Mutating a nanobody against a Streptomyces Imm33-like protein

The target was an Imm33-like domain-containing protein from Streptomyces. Its binding site spanned strands bearing aromatic, aliphatic and charged side chains, several loops, and a short helix leading into the C-terminal tail.

Target sequence: MIDRQRKLCLRVKASYLSVGNVEKIGVSKGVLEDPQWPIHGVRVKPERGTCGWYIWTGKHDPDDPDFFAPVHAKHLFEVRPDICDYLGMSPGWRFLIAPNHEDIWFDQDALKSDH

Starting nanobody sequence: QVQLQESGGGLVQAGGSLRLSCAASGGNSRLELMAWFRQAPGKAREFAAGIDLFYGSTDYEDSVKGRFTISRDNAKNTMYLQMNSLKPEDTAVYYCAAKSFSLGGSIRDESKYKYWGKGTQVTVSS

This is the structural model for those sequences.
């Protein structure tokens, strides 16, 4: 897991920042199951008790306060090891993945406040 | 840095039409949300219309619904606001705004937008 994360970071020229097992990740419904494609991810600046990652599938409903739910990183690593390769990228990094599609980029807006 | 440039404002008689354009340039921006806000003289800036660039969904403030249409031309990296049946009350500076992603809150929330144009004046005479 960590070796694959570091290899991905080298491939896209991202700094590596680990995600601790007890740190929380915001996930939408379906991320822990068979997801709708595409799967989106963004790492914002970490806040208390968070690693900064938000991961979702499907159209985001901005009026739903429960769209993201906290999940301990260890649980996500166990259930979705395919997503975990991306989670070593430092704050500012984003991904969009689907079958036969991978898009990874840096987004300066992720380092700003007020998302 | 993403830069937004509005155009297409002007003076028009009530009942007329205008088409505003917002050209996005600079960097390799991946904008997710774009919107038009407007500020009438002596009033706070307010939402007029918005579009989700990935899913294509739109939202309109009630007073413009049915008269204004927001759209995007992906080939030209440009967003448009078609304004029909214009009224004197539509007189305002119209601002293009954009954001690369959102983790919550309304598309109408001005504070969520990170990039702003300088604005274009629309004046509707009676």
């Amino acid at each position: 897991m960590i070796d694959r994360q570091r290899k991905l970071c080298l491939r896209v020229k991202a700094s590596y920042l680990s995600v601790g097992n007890v740190e929380k990740i915001g996930v939408s419904k379906g991320v822990l199951e068979d997801p709708q494609w595409p799967i989106h991810g963004v790492r914002v600046k970490p806040e208390r008790g968070t690693c900064g990652w938000y991961i979702w599938t499907g159209k985001h409903d901005p009026d739903d306060p429960d769209f993201f739910a906290p999940v301990h990183a260890k649980h996500l690593f166990e259930v979705r090891p395919d997503i975990c390769d991306y989670l070593g990228m430092s704050p500012g990094w984003r991904f969009l993945i689907a079958p036969n599609h991978e898009d990874i980029w840096f987004d300066q807006d992720a380092l700003k406040s007020d998302h | 840095q993403v830069q937004l440039q509005e155009s297409g404002g002007g003076l028009v008689q009530a009942g007329g039409s205008l088409r505003l354009s917002c050209a996005a340039s600079g960097g390799n921006s991946r904008l997710e949300l774009m919107a038009w806000f407007r500020q009438a003289p002596g009033k706070a800036r307010e939402f007029a219309a918005g579009i989700d660039l990935f899913y294509g969904s739109t939202d309109y403030e009630d007073s413009v619904k049915g008269r204004f249409t927001i759209s995007r031309d992906n080939a030209k990296n440009t967003m448009y606001l078609q304004m029909n049946s214009l009224k004197p009350e539509d007189t305002a500076v119209y601002y293009c705004a954009a954001k690369s992603f959102s983790l919550g809150g309304s598309i109408r929330d001005e504070s969520k937008y990170k990039y702003w144009g300088k604005g274009t004046q629309v004046t509707v005479s009676s």

All structures and binding effects described here were computed, not measured. Residues are numbered sequentially along each chain, without an antibody numbering scheme.

In the starting model, the binder's third complementarity-determining region (CDR3) placed Phe101 by target Val42 and Val44, Leu103 against target Tyr54 and Phe68, and Ser100, Lys114 and Tyr115 around target Asp109. In CDR2, Phe54 touched target Pro38, His40 and Leu96, while Tyr55 lay along target Gly58 and Lys59. In CDR1, Arg30 formed a salt bridge with target Asp103.

Trial 1 introduced Ser100→Glu + Tyr115→Asn, and the binder was predicted to be far looser than the starting design. Both original residues had hydrogen-bonded to target Asp109, and Ser100 also to target Asp107. The variant could not be placed reliably on the target. A glutamate beside these aspartates would plausibly be repelled, though losing the tyrosine may also have mattered.

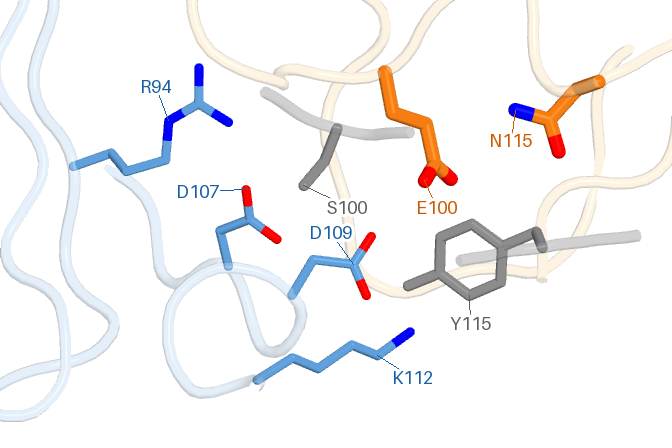
Ser100→Glu + Tyr115→Asn near target Arg94, Asp107 and Asp109, with old side chains in gray, new ones in orange and target residues in blue. Dashes in these pictures mark polar contacts in a single prediction; only those that persist from model to model count as bonds in the text.

For Ser100→Gly + Leu103→Ile in trial 2, computed binding was much lower, and no dependable complex emerged. Glycine removed the hydroxyl that had faced the target's aspartates. Isoleucine branches closer to the backbone than leucine and may have fitted poorly against target Tyr54, Phe68 and His115. Either change could have been responsible.

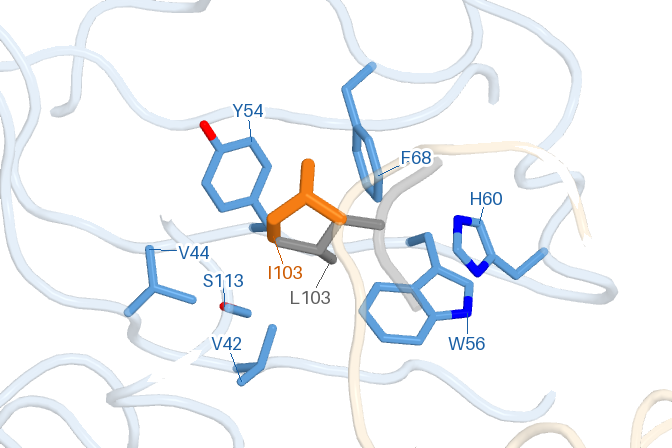
Leu103→Ile with target Val42, Tyr54, Trp56 and Phe68.

In trial 3, predicted affinity for the Tyr55→Phe variant went down. The tyrosine had rested on target Gly58 and Lys59 and hydrogen-bonded to the Gly58 backbone. Phenylalanine lost these contacts and lay against target His60 instead, while binder Phe54, Ser100 and Phe101 also gave up contacts. Since only a hydroxyl was removed, that group probably helped to position the ring and its loop.

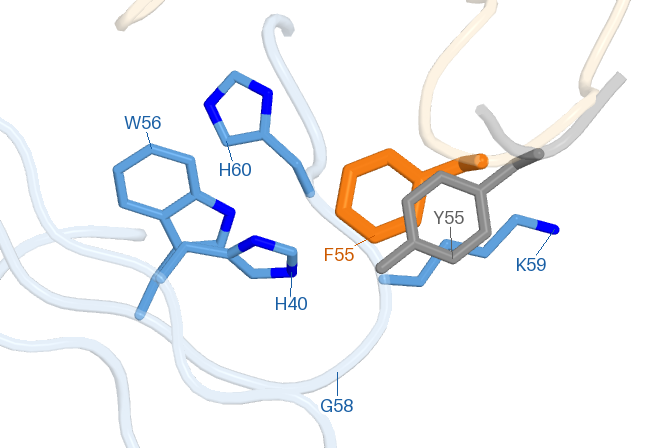
Tyr55→Phe with target His40, Gly58, Lys59 and His60.

Trial 4 swapped in Arg30→Ser + Ser111→Trp, and the nanobody ended up a much weaker binder in the model, with no trustworthy placement. Serine could reproduce neither the arginine's salt bridge to target Asp103 nor its contact with target Trp105. Binder Ser111 had only grazed target Asp114, and a bulky tryptophan there may have added to the damage.

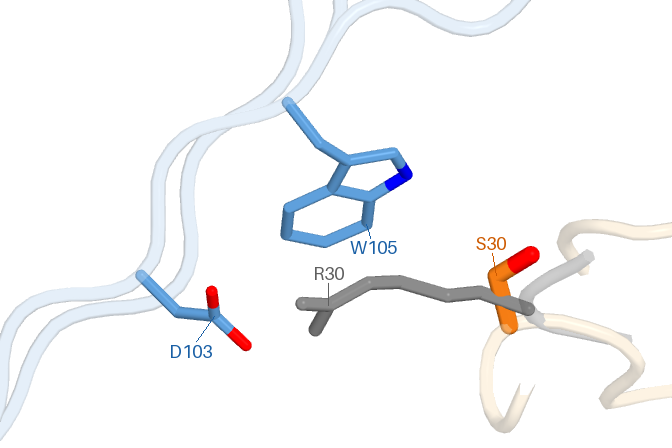
Arg30→Ser, overlaid on the earlier design's pose, with target Asp103 and Trp105.

Trial 5 gave reason to expect that Phe101→Arg + Gly104→Ser made binding far weaker. The phenylalanine had nestled among target Val42, Val44, Arg94, Ala110 and His115, whereas the glycine had made only glancing contact. The new arrangement was uncertain, but a positive charge would probably sit badly among nonpolar side chains and next to another arginine.

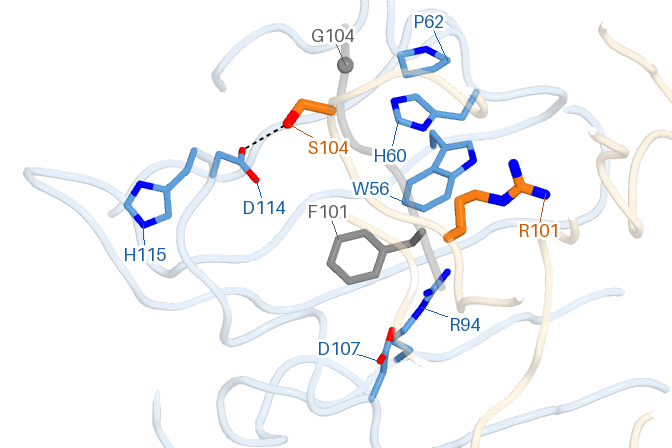
Phe101→Arg + Gly104→Ser with target His60, Pro62, Arg94 and His115.

Trial 6 tested Tyr55→Phe + Leu103→Phe: a much worse predicted binder, without a well-defined binding mode. Removing the hydroxyl that reached target Gly58 had already been costly alone. The steeper fall here suggested that a rigid ring at binder position 103 also suited the space beside target Tyr54 and Phe68 less well than leucine.

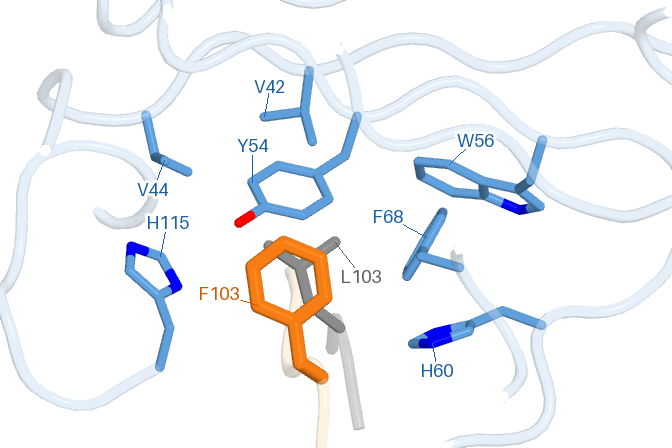
Leu103→Phe with target Tyr54, Trp56, Phe68 and His115.

With Ser100→Leu + Gly104→Ser in trial 7, the binder was modelled as far looser than the best design so far, which was still the starting one. Its position on the target was unresolved. A leucine side chain cannot hydrogen-bond to target Asp107 or Asp109 as the serine had, which offered a likely explanation, although the accompanying mutation was never tested alone.

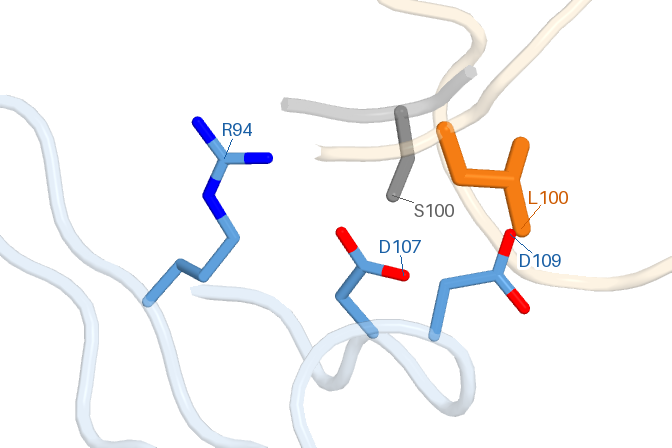
Ser100→Leu with target Arg94, Asp107 and Asp109.

For Glu32→Asp + Gly104→Leu in trial 8, predicted binding was sharply lower, and the model settled on no convincing complex. Binder Glu32 had only brushed target Arg94, as had Gly104 against target His60, Pro62 and His115. Such faint contacts did not explain so large a loss.

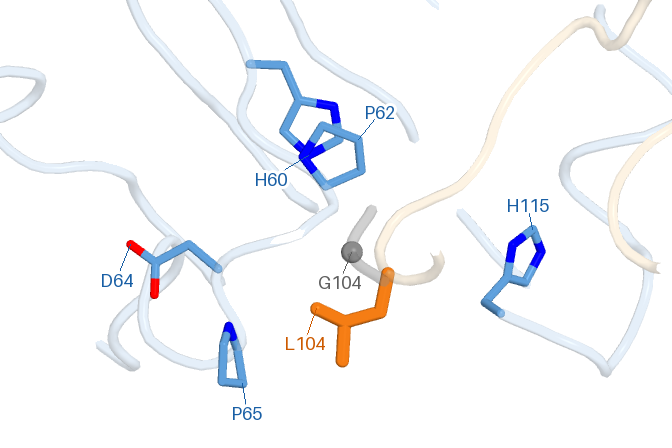
Gly104→Leu with target His60, Pro62 and His115.

In trial 9, computed affinity for the Glu32→Asp + Leu103→Ser variant fell steeply. No reliable new contacts could be read. The leucine had supplied a hydrophobic surface to target Tyr54, Phe68 and His115, and a small, polar serine would probably have left those rings poorly covered.

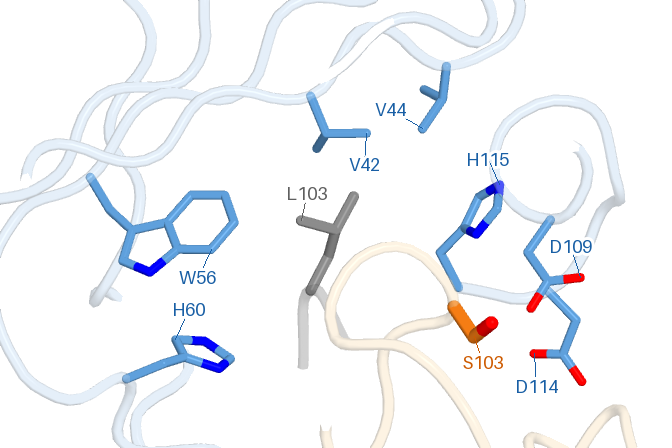
Leu103→Ser, overlaid on the earlier design's pose, with target Val42, Trp56, His60 and His115.

Trial 10 brought in Leu33→Glu + Ser100→Thr, and the nanobody was predicted to bind about as well as the best design so far. Binder position 33 had no consistent target contact before or after. Threonine kept the serine's hydrogen bonds to target Arg94, Asp107 and Asp109, with minor shifts elsewhere in the interface. Unlike glutamate, glycine and leucine, it retained a hydroxyl, which suggested that this group was what position 100 needed. Neither mutation was carried forward.

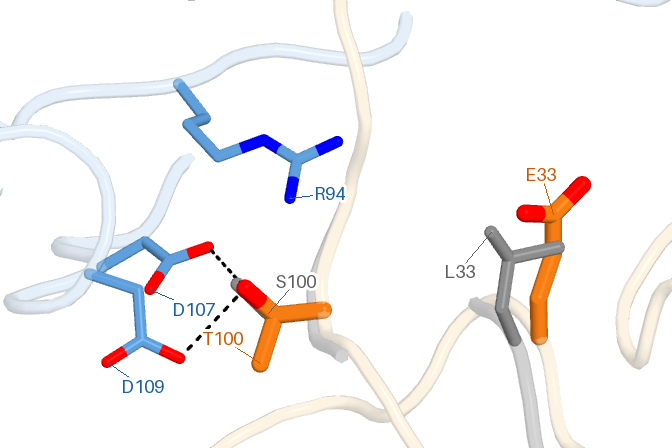
Leu33→Glu + Ser100→Thr with target Arg94, Asp107 and Asp109.

In trial 11, Phe101→Thr + Gly105→Tyr was expected to weaken binding greatly, and the variant had no credible docked structure. Threonine offered much less surface to the target's valines than phenylalanine had. Binder Gly105 had shared a backbone hydrogen bond with target Pro62, which a larger, less flexible residue may have disturbed.

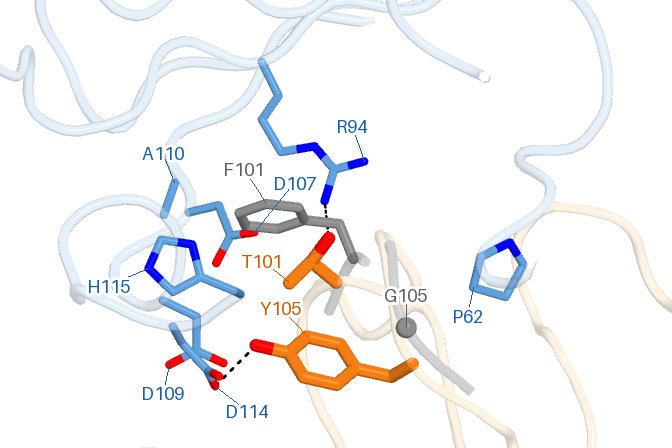
Phe101→Thr + Gly105→Tyr with target Pro62, Arg94, Ala110 and His115.

Trial 12 swapped in Phe101→Ser alone, leaving a far weaker predicted binder that could not be positioned with confidence. This isolated the ring that had reached from target Val42 and Val44 across to Ala110 and His115. Together with the arginine and threonine variants, it suggested that Phe101 served as a hydrophobic anchor.

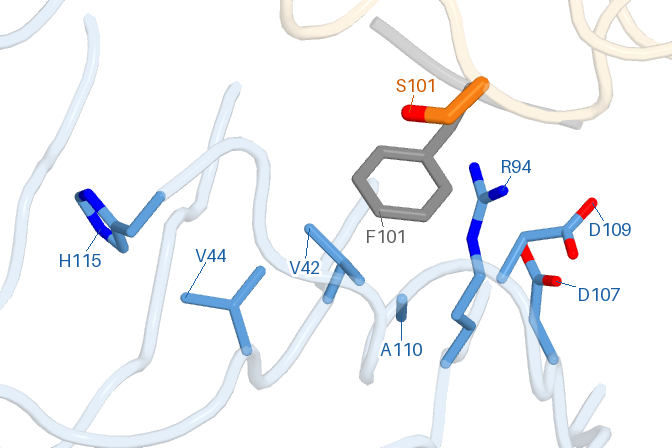
Phe101→Ser with target Val42, Val44, Arg94, Ala110 and His115.

Trial 13 introduced Ser102→Thr + Gly104→Lys, and the binder was predicted to be tighter than the best design so far. Both original residues had hardly reached the target. Thr102 now leaned on target Pro62 and made a backbone hydrogen bond to target His60, which binder Leu103 also bonded. Lys104 paired its backbone with that of target His115, while binder Phe54 lost touch with target His40. The new backbone bonds suggested a better-seated loop more than any benefit from the lysine's charge. Both mutations were kept, and their effects could not be separated.

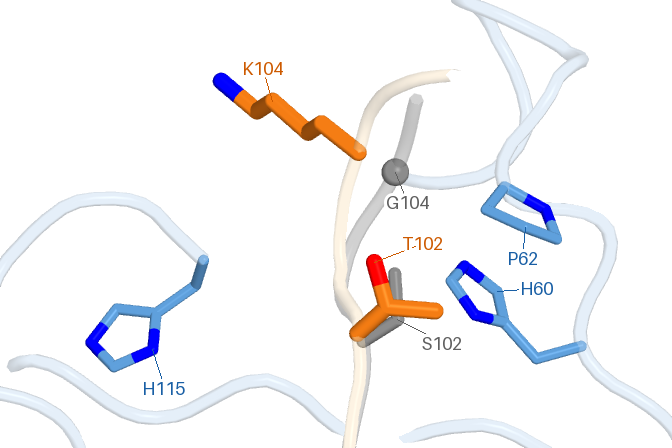
Ser102→Thr + Gly104→Lys with target His60, Pro62 and His115.

For Lys114→Arg in trial 14, computed binding was higher. The lysine had hydrogen-bonded to the backbone of target Ser113 and Asp114. Arginine kept the Ser113 bond, lay against target Asp109 and Lys112, and formed a salt bridge with Asp109. Binder Tyr55 also gained contact with target His40. As the charge was unchanged, the advantage probably came from arginine's longer reach and broad, flat guanidinium group. The mutation was carried forward.

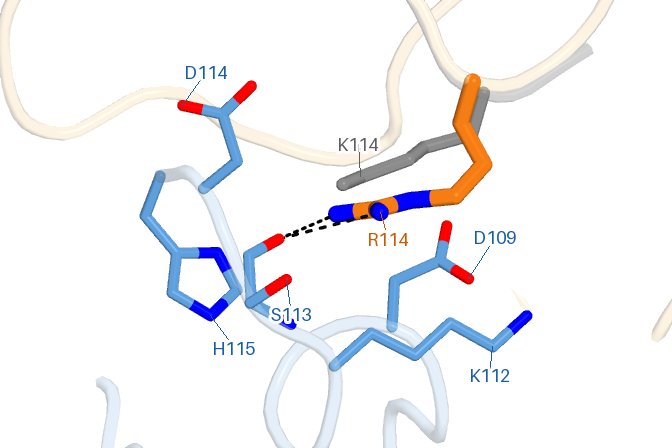
Lys114→Arg with target Asp109, Lys112, Ser113 and Asp114.

In trial 15, predicted affinity for the Glu32→Asp variant stayed about the same. By this stage binder Glu32 formed a salt bridge with target Arg94, and the shorter aspartate preserved it. This pointed to the partner mutations as the likelier causes of the losses in trials 8 and 9, although those had been made in a different background. Glu32 was retained.

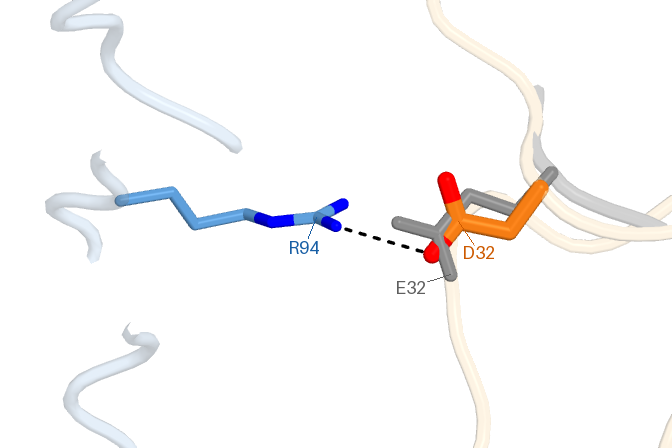
Glu32→Asp with target Arg94.

Trial 16 swapped in Ser29→Val + Lys104→Phe, and the nanobody came out a stronger binder in the model. Where the serine had skimmed target Asp109, valine pressed against both Gln108 and Asp109. Phe104 kept the backbone bond to target His115 and added contacts with target Tyr54 and Phe68. The extra nonpolar packing apparently outweighed the contacts that binder Ser100 and Phe101 lost with target Asp109. Both mutations were kept, and neither could take sole credit. With lysine and phenylalanine both accommodated at binder position 104, bulk alone seemed unlikely to explain the earlier serine and leucine variants.

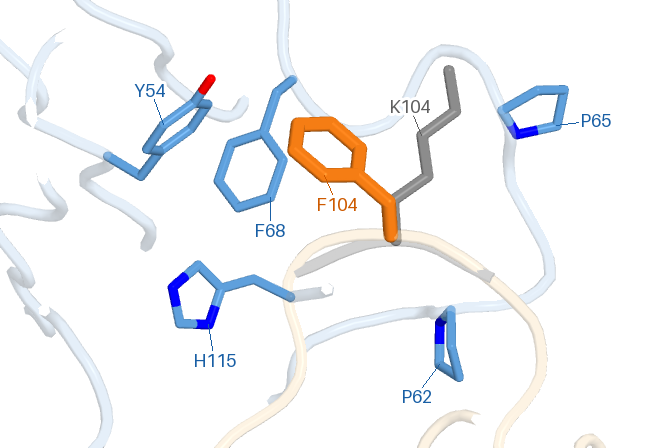
Lys104→Phe with target Tyr54, Pro62, Phe68 and His115.

Trial 17 gave reason to expect that Phe101→Tyr + Tyr115→Ser made binding much weaker than in the best design so far. Tyr101 stayed in much the same place and gained a hydrogen bond to target His115, but lost contact with target Val44 and Asp107. Ser115 made no lasting contact, giving up the tyrosine's packing and hydrogen bond with target Asp109. Either loss may have driven the result, and new hydrogen bonds elsewhere, including one from binder Ser106 to target Asp63, did not compensate. Both mutations were dropped.

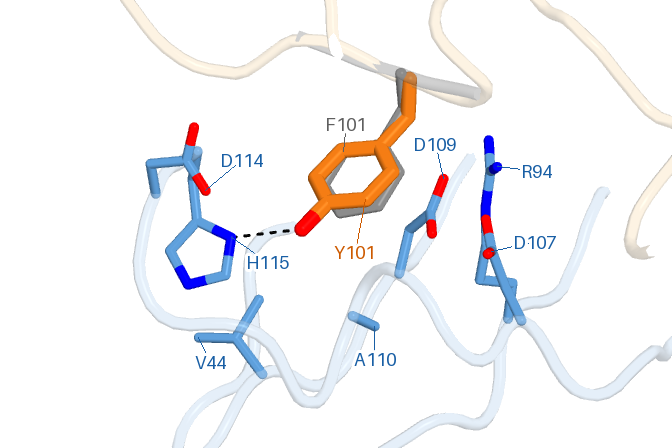
Phe101→Tyr with target Val44, Arg94, Asp107 and His115.

The best design overall came from trial 16 and carried Ser29→Val + Ser102→Thr + Gly104→Phe + Lys114→Arg relative to the start. It was predicted to bind far better than the starting nanobody, with a confidently modelled interface.

Final nanobody sequence: QVQLQESGGGLVQAGGSLRLSCAASGGNVRLELMAWFRQAPGKAREFAAGIDLFYGSTDYEDSVKGRFTISRDNAKNTMYLQMNSLKPEDTAVYYCAAKSFTLFGSIRDESKYRYWGKGTQVTVSS

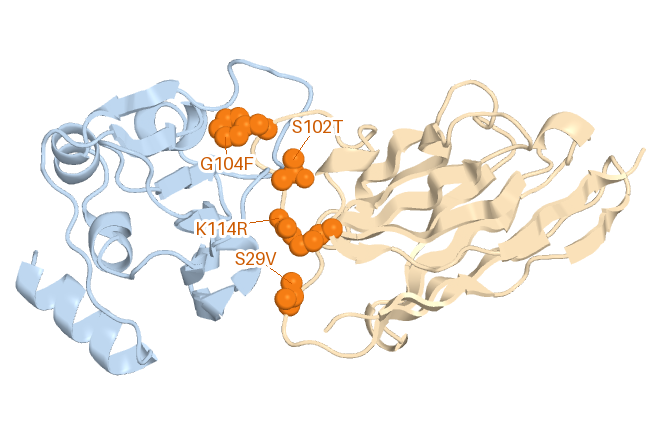
The whole final complex, with the target in pale blue, the binder in pale orange and the side chains that differ from the start as orange spheres.

Against this target, the predictions favored a CDR3 with a hydrophobic center. That meant phenylalanine at binder position 101 against target Val42, Val44 and Ala110, and leucine at 103 against target Tyr54, Trp56 and Phe68. Gains came around this center, in paired mutations that put threonine at 102 beside target Pro62, phenylalanine at 104 on the target's aromatic patch, and valine at 29 on its short helix.

Among polar contacts, the predictions favored a small hydroxyl-bearing residue at binder position 100 facing target Asp107, arginine at 114 and tyrosine at 115 beside target Asp109, and tyrosine at 55 to reach the backbone of target Gly58. The preferred designs also kept complementary charges, with binder Arg30 opposite target Asp103 and an acidic residue at 32 opposite target Arg94.

The clearest changes to avoid, by these predictions, were replacing binder Phe101 with a small polar residue and removing the hydroxyl of binder Tyr55. Paired mutations also argued, less directly, against reshaping Leu103, removing the hydroxyl at position 100, or cutting Arg30 or Tyr115 down to serine.